# Reading a nanobody interface on ribonuclease VapC

The surface this nanobody covers on its target, ribonuclease VapC from Actinomycetes, is built from helices and neighbouring loops. It mixes aromatic and aliphatic side chains with aspartates and arginines. All structures and binding changes here are computed from modelled interfaces, and none is measured.

Target sequence: MIVDTSAVIAILFFEPEADEFFDHLASERAVMSAASYVECSVVTDRATTDRFRRPVNPSDLRAYTRRAVDRIVTDLDILISPVTREQADLARTAHRLYGAGSGSPARLNFGDCFSYALAKDTDQPLLYKGTDFDHTDVRIFRR

Starting nanobody: DVQLQASGGGSVQAGGSLRLSCVASQNVFSKSFFGWYRQVPGSQRERVALIFEDLTSLAGSVEGRFTISRDNAKNSIYLQMNNLKPEDSAVYYCRASGSKYYWGQGTQVTVSS

This is the structural model for those sequences.
Amino acid sequence: MIVDTSAVIAILFFEPEADEFFDHLASERAVMSAASYVECSVVTDRATTDRFRRPVNPSDLRAYTRRAVDRIVTDLDILISPVTREQADLARTAHRLYGAGSGSPARLNFGDCFSYALAKDTDQPLLYKGTDFDHTDVRIFRR
Amino acid sequence: DVQLQASGGGSVQAGGSLRLSCVASQNVFSKSFFGWYRQVPGSQRERVALIFEDLTSLAGSVEGRFTISRDNAKNSIYLQMNNLKPEDSAVYYCRASGSKYYWGQGTQVTVSS
């Protein structure tokens, strides 16, 4: 399966979907775009205690955000896939068809386009949080 | 398959303390989300406490009263429950995400006024 940034972030911030997403990633081989891997670090580097719905120890947060992305990638044996020229072309097409300003209800952002591209390039279902990819032609893993 | 056994429940008066234990048949707690959950009959299971890496998270209703911890050498995770209230009465379950084990039977906690 292909895993989007949104699913990993849901795990790292203890969102309601965390247990379900972790179970899926632990039970099957997962691949993440290198672009999505970077996006995970951008999100975690900027995190504050307000990002969590539940109280957390603020002094533990900095230690956590330094290691969290690499720890989950290692623990779940997530393969980080480089962005190929073909994937870049697929991501450009995804933005044209489903991005902001396209008229599509998907409204994919920059990061979403790379998760889409990897899923299409590999013909693999995509694990993600939310509804944006519901309005695309990518196969959906959660189903 | 990994098996989880929750124990340490019982009856206590309000304001009292209990310590729950969850022991695994294998070393699962170093690589998983671990959590304590509770359920009152007729309700959905509620997430009470989580730990991943060194980060812990508690439900707002138990913050400052409950503490989650783990001991990887004993394949065990603990829930220290202090200043217990009648609304804490439930069956308590432990779970490691990504494991192929059942929730098990849990352990009953009953807090009387």

Numbering runs sequentially along each chain, without an antibody scheme. Replacements are always in the binder, and target residues are identified as such.

At the start, the binder's F33 in CDR1 rests against target I11, F14 and F22. CDR2 covers target F14 and Y64 and forms salt bridges with target R67 and R71, while CDR3 reaches target F22 and D23. Each mutant is made from, and compared with, the baseline, meaning the best design so far.

## 1. S30A and F52V

With S30A and F52V, the binder's predicted affinity falls. S30 in CDR1 only grazes target R71, whereas F52 in CDR2 lies against target F14, Y64 and I72. The mutant has no reliable pose to inspect. Valine may give up the ring's contact area without offering a polar interaction in return, although the replacements are not separated here. Neither is kept.

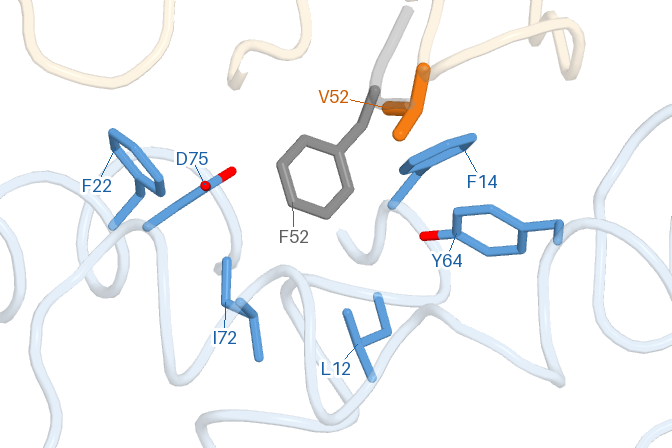
F52V near target F14, Y64 and I72, with the old side chain in gray, the new one in orange and target residues in blue. Each close-up shows one of several predicted models, with close polar atoms joined by dashes; a bond that most other predictions lack is treated as absent in the text.

## 2. F33I

In brief, the prediction for F33I is far worse. The original ring touches target I11, F14 and F22, and without it the model cannot place the binder with confidence. Isoleucine is also hydrophobic, but its shorter, branched shape may not reach across this patch. The baseline stands.

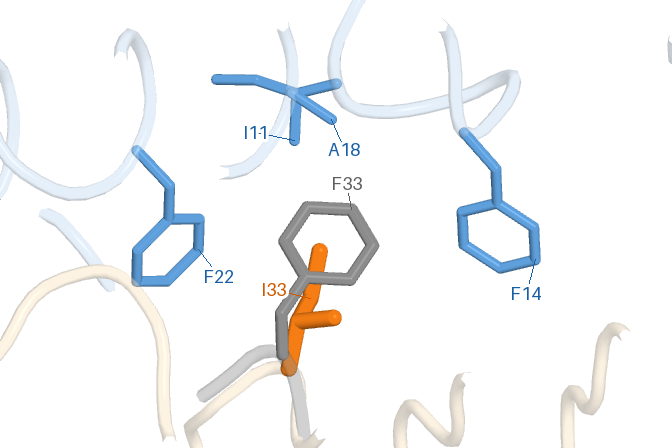
F33I, laid onto the earlier design's pose, near target I11, F14 and F22.

## 3. S30A and S97M

Put simply, S30A and S97M make the binder stick more tightly in the model. A30 forms a backbone hydrogen bond to target R71, and CDR2's T56 gains a hydrogen bond to target R54. In CDR3, methionine meets target F22 as serine did, and its flexible, nonpolar chain plausibly suits the ring better. Credit cannot be divided, and both enter the baseline. The presence of S30A here suggests that F52V was the liability in mutant 1.

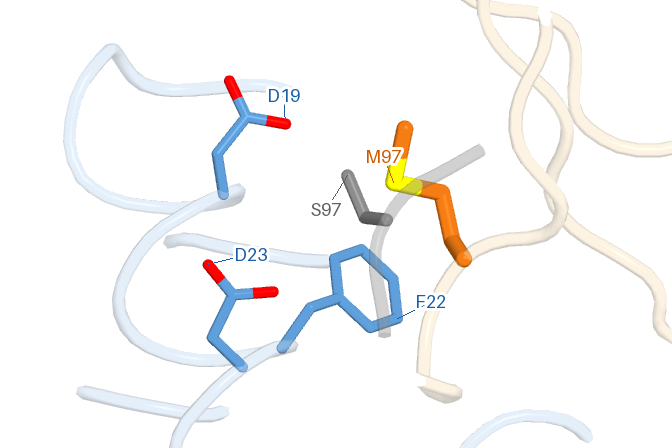
S97M near target D19, F22 and D23.

## 4. F33R

The predicted outcome of F33R for engagement of the target is a large loss. Phenylalanine's contacts with target I11, F14 and F22 give way to an uncertain pose. A charge in largely nonpolar surroundings needs polar partners, and arginine may not find them in this baseline. It is not adopted.

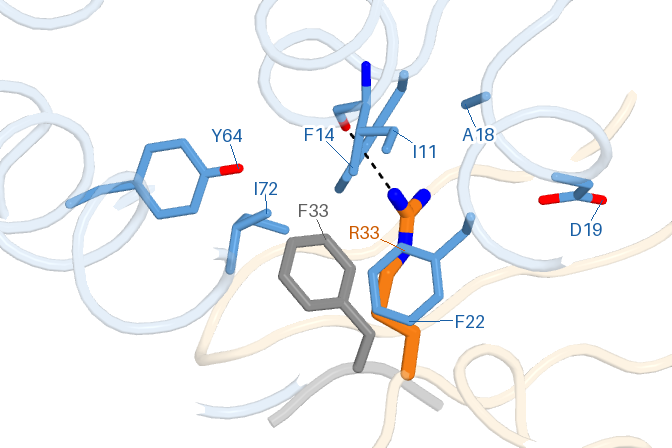
F33R near target I11, F14, F22 and Y64.

## 5. Y101S

Y101S makes predicted binding stronger. The CDR3 tyrosine has no consistent target contact, and serine only brushes target D23 and A26. Elsewhere, the backbones of S99 and target D75 form a hydrogen bond, while binder F52 loses target Y64 and T56 loses its bond to target R54. Removing bulk may let CDR3 settle differently, but the contacts give no clear explanation. Y101S is carried forward.

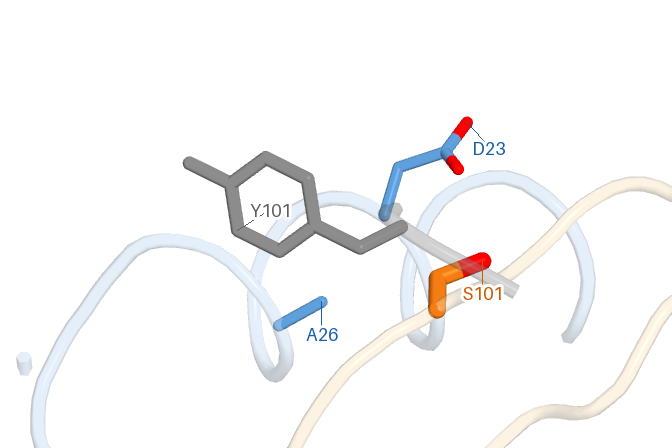
Y101S near target D23 and A26, with the old binder laid onto the new pose.

## 6. F52D

Through F52D, the binder's computed affinity rises. In the baseline, the ring lies against target F14 and R71. Aspartate keeps contact with target F14, touches and hydrogen-bonds to target Y64, and forms a salt bridge with target R71. Pairing with these polar groups probably outweighs both the lost ring and a new proximity between the like charges of binder D54 and target D60. D52 joins the baseline.

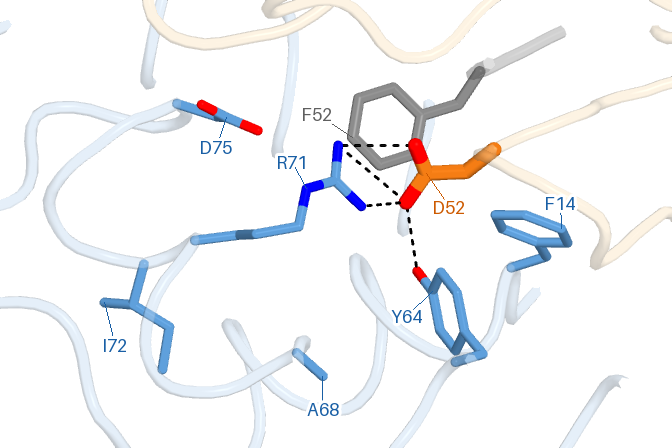
F52D near target F14, Y64 and R71.

## 7. L50R, E53N, L55F and T56G

Taken together, L50R, E53N, L55F and T56G are predicted to be much worse. In the baseline's CDR2, L50 and L55 cover target F14, L55 also meets target F52 and Y64, E53 pairs with target R67 and R71, and T56 makes little contact. No dependable pose emerges for the mutant. Removing E53's charge and disturbing the leucine packing are both plausible causes. All four are dropped.

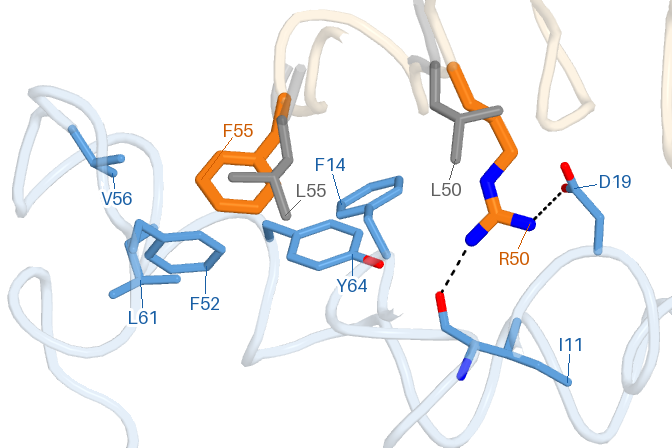
L55F and L50R near target F14, F52 and Y64.

## 8. F33R, F34S, D54G and T56I

With F33R, F34S, D54G and T56I, the binder is expected to hold the target more tightly. R33 gives up the ring's contacts with target F22, R71 and L76, but still lies against target I11 and F14. It also hydrogen-bonds to target Y64 and the backbone of target I11 and L12.

Position 34 makes no lasting contact before or after. G54 removes a negative charge beside target D60, and I56 rests against target R54, where threonine only skimmed target F14. S101 gains a hydrogen bond to target D23, while S99 loses its backbone bond.

Recall that F33R alone fares badly in mutant 4. The nearby negative charge of D52 or the accompanying replacements may now accommodate it, so context appears to matter. All four are kept, with none individually credited.

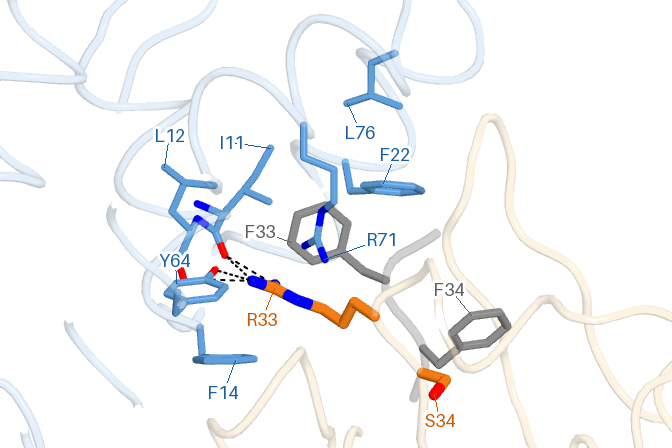
F33R and F34S near target I11, L12, F14 and Y64.

## 9. S99G and S101H

For S99G and S101H, the modelled outcome is a large loss. Position 99 stays at the fringe, near target D75. Histidine leans on target F22, D23 and A26 but lacks serine's hydrogen bond to target D23. R33 also loses its bond to target Y64, and I56 leaves target R54. Extra bulk at 101 or extra flexibility at 99 may shift the binder. The baseline is unchanged.

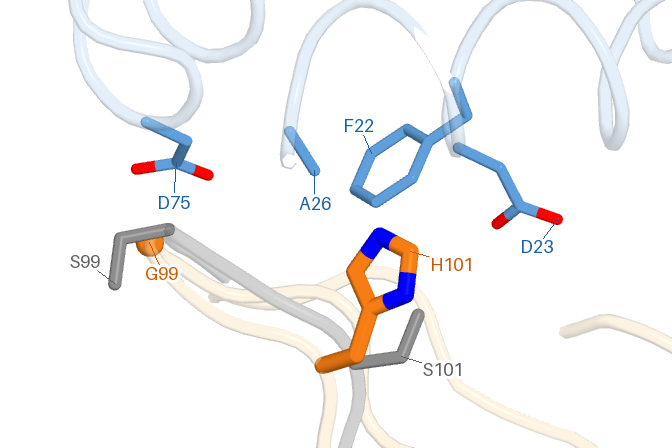
S101H and S99G near target F22, D23, A26 and D75.

## 10. K100R

K100R makes predicted binding essentially no different. Both side chains are long and positive, and both make only glancing contact with target F22 and A26 from CDR3. The baseline keeps lysine.

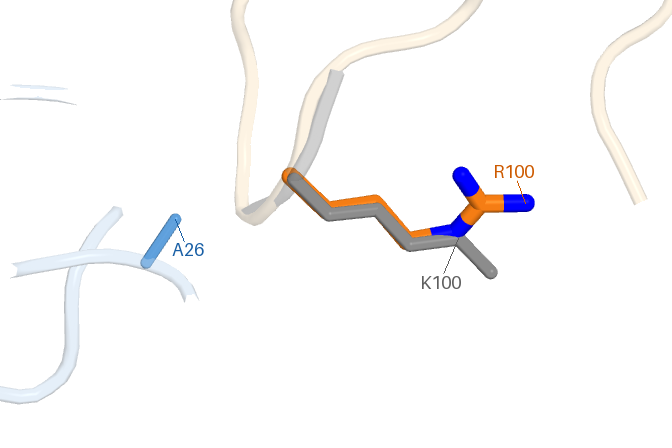
K100R near target A26.

## 11. K31T and L58Y

After K31T and L58Y, computed affinity holds about steady. Position 31 in CDR1 remains peripheral, near target R71. Where leucine hardly reaches target R54, Y58 lies against it and forms a backbone hydrogen bond with target R53. However, I56 loses its own contact with target R54, so the gain and loss may cancel. Neither replacement is retained.

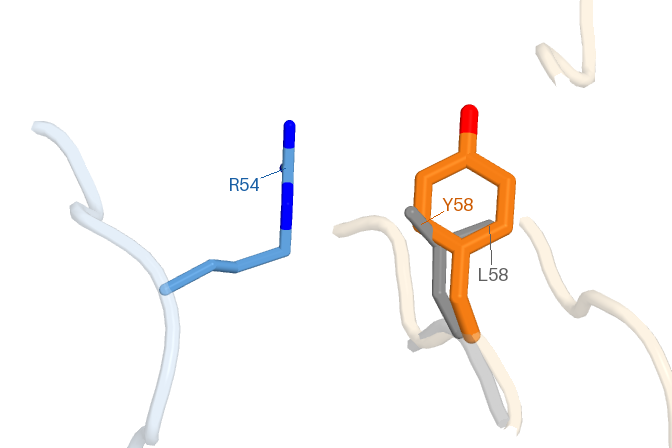
L58Y near target R54.

## 12. D52E, G54S, G98R and S101P

The predicted verdict on D52E, G54S, G98R and S101P is far worse. E52 preserves aspartate's contacts and hydrogen-bonds to target Y64, while positions 54 and 98 contribute little contact either way. Proline touches target F22 but cannot donate serine's hydrogen bond to target D23. Framework R47 also loses a salt bridge with target D19. These polar losses may matter, though no single replacement can be blamed. The set is discarded.

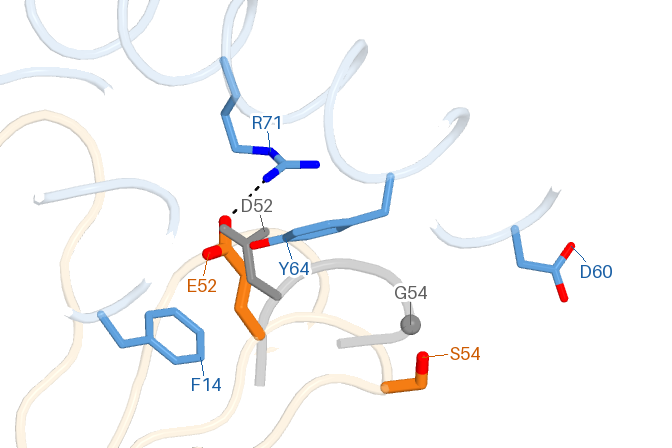
D52E and G54S near target F14, D60, Y64 and R71.

## 13. G54K

Put simply, G54K leaves the binder sticking about as before in the model. Lysine makes fuller contact with target D60 than glycine does, but forms no salt bridge. An opposite charge nearby apparently does not guarantee a gain. Glycine stays.

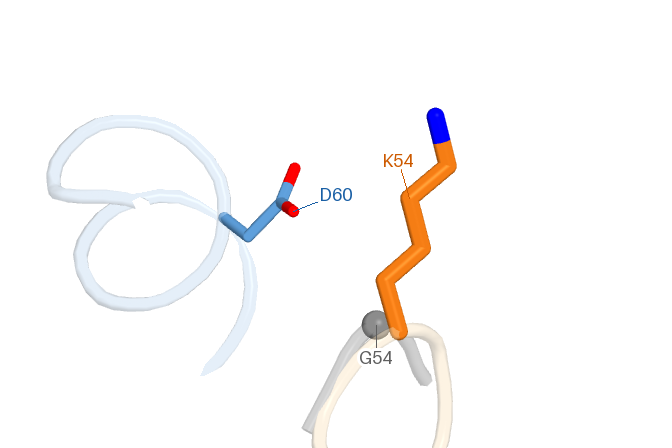
G54K near target D60.

## 14. I56G

The expected outcome of I56G is a loss of engagement. Isoleucine's packing against target R54 is exchanged for a backbone hydrogen bond to the same residue. This single replacement suggests that side-chain contact is worth more here, although glycine may also loosen CDR2. I56 remains.

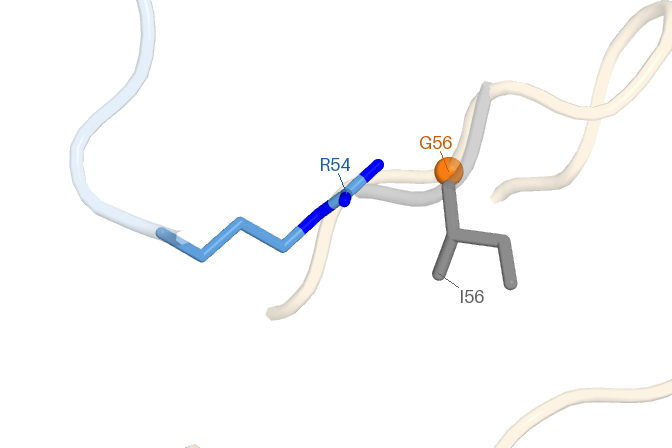
I56G near target R54.

## 15. S99Q

S99Q makes little difference to modelled binding. Like serine, glutamine only skirts target A26, D75 and L76, so its longer polar side chain finds no firm partner. The baseline keeps serine.

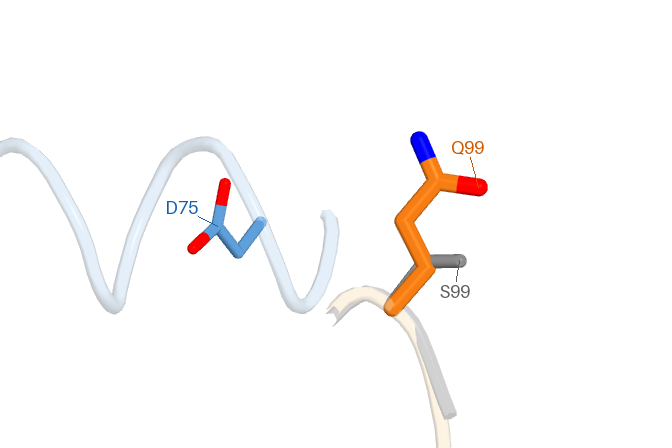
S99Q near target D75.

## 16. R33Y, L55I, L58F and M97F

With R33Y, L55I, L58F and M97F, predicted affinity falls sharply. Y33 touches target L12, F14 and I72 but makes none of arginine's hydrogen bonds. I55 picks up target F13 while losing target D60 and L61. F58 stays marginal, and F97 meets target F22 as methionine does. D52 also loses target F14, and I56 shifts from target R54 to R53. The added rings seem not to compensate for the lost bonds and altered fit. None is adopted.

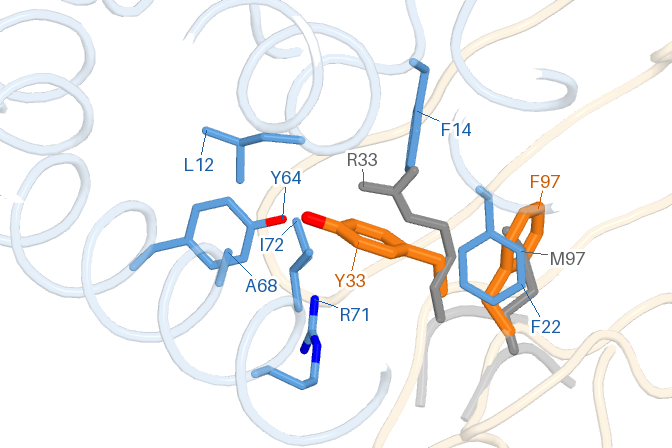
R33Y and M97F near target L12, F14, F22 and I72.

## 17. G98A

In a word, the prediction for G98A is neutral. With or without the methyl group, this CDR3 position sits just at the edge of target F22, D75 and L76. Glycine is retained.

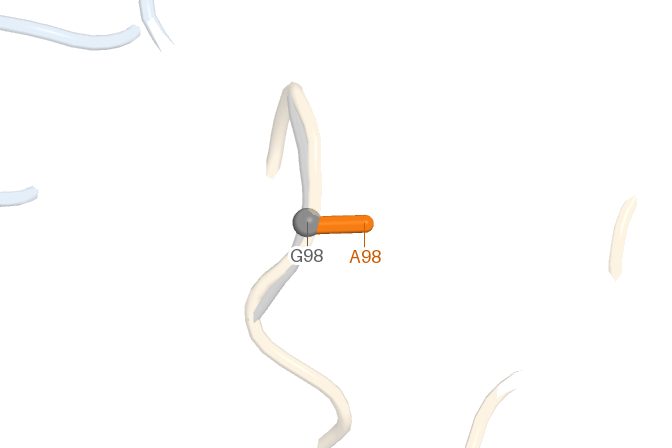
G98A, with no target residue close enough to be drawn.

## 18. D52E and S101N

D52E and S101N make the binder stick less tightly in the model. E52 keeps the salt bridge with target R71 and hydrogen-bonds to target Y64, but loses contact with target F14. N101 lacks serine's hydrogen bond to target D23. Both replacements preserve polarity while adding length, which may spoil the fit at either site. Neither is kept.

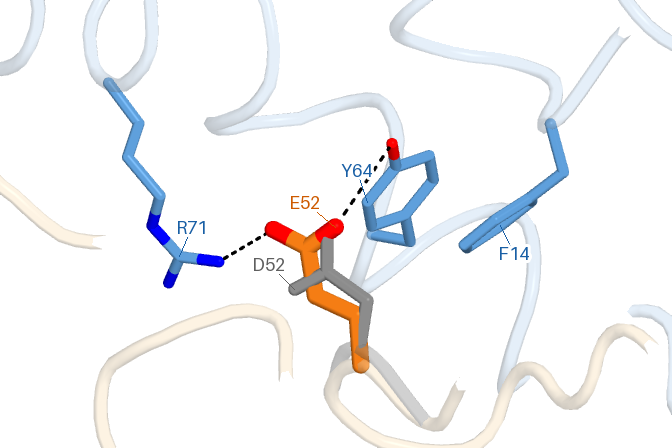
D52E near target F14, Y64 and R71.

## What the target wants

The best design overall is mutant 8, carrying S30A, F33R, F34S, F52D, D54G, T56I, S97M and Y101S. It has a confidently modelled interface and is predicted to bind far better than the starting nanobody.

Final nanobody: DVQLQASGGGSVQAGGSLRLSCVASQNVFAKSRSGWYRQVPGSQRERVALIDEGLISLAGSVEGRFTISRDNAKNSIYLQMNNLKPEDSAVYYCRAMGSKSYWGQGTQVTVSS

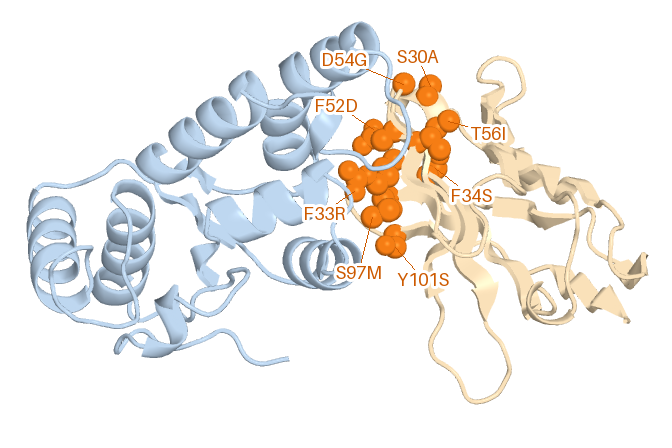
The final complex, with the target in pale blue, the binder in pale orange and side chains that differ from the start as orange spheres.

The predictions favor nonpolar packing surrounded by matched polar groups. The binder's L50 and L55 cover target F14, M97 meets target F22, and I56 supplies useful bulk against target R54. Position 33 appears to need reach, from phenylalanine in the early designs or from a hydrogen-bonding arginine alongside D52 and the other replacements of mutant 8.

Charge follows the target's layout. Acidic D52 and E53 face target R71, with E53 also reaching target R67, and framework E63 pairs with target R54. Basic R47 and R95 address the acidic patch at target D19 and D23, supported by hydrogen bonds from Y37 and S101. Small serine is favored at 101, where every alternative tried belongs to a design predicted to bind less well.

The modelled results argue against isoleucine or an unsupported arginine at 33, valine at 52 and glycine at 56. They also suggest caution with glutamate at 52 and with changing the CDR2 leucines and E53 together. At 54 and 98 to 100, the single replacements tried are tolerated but bring no predicted gain.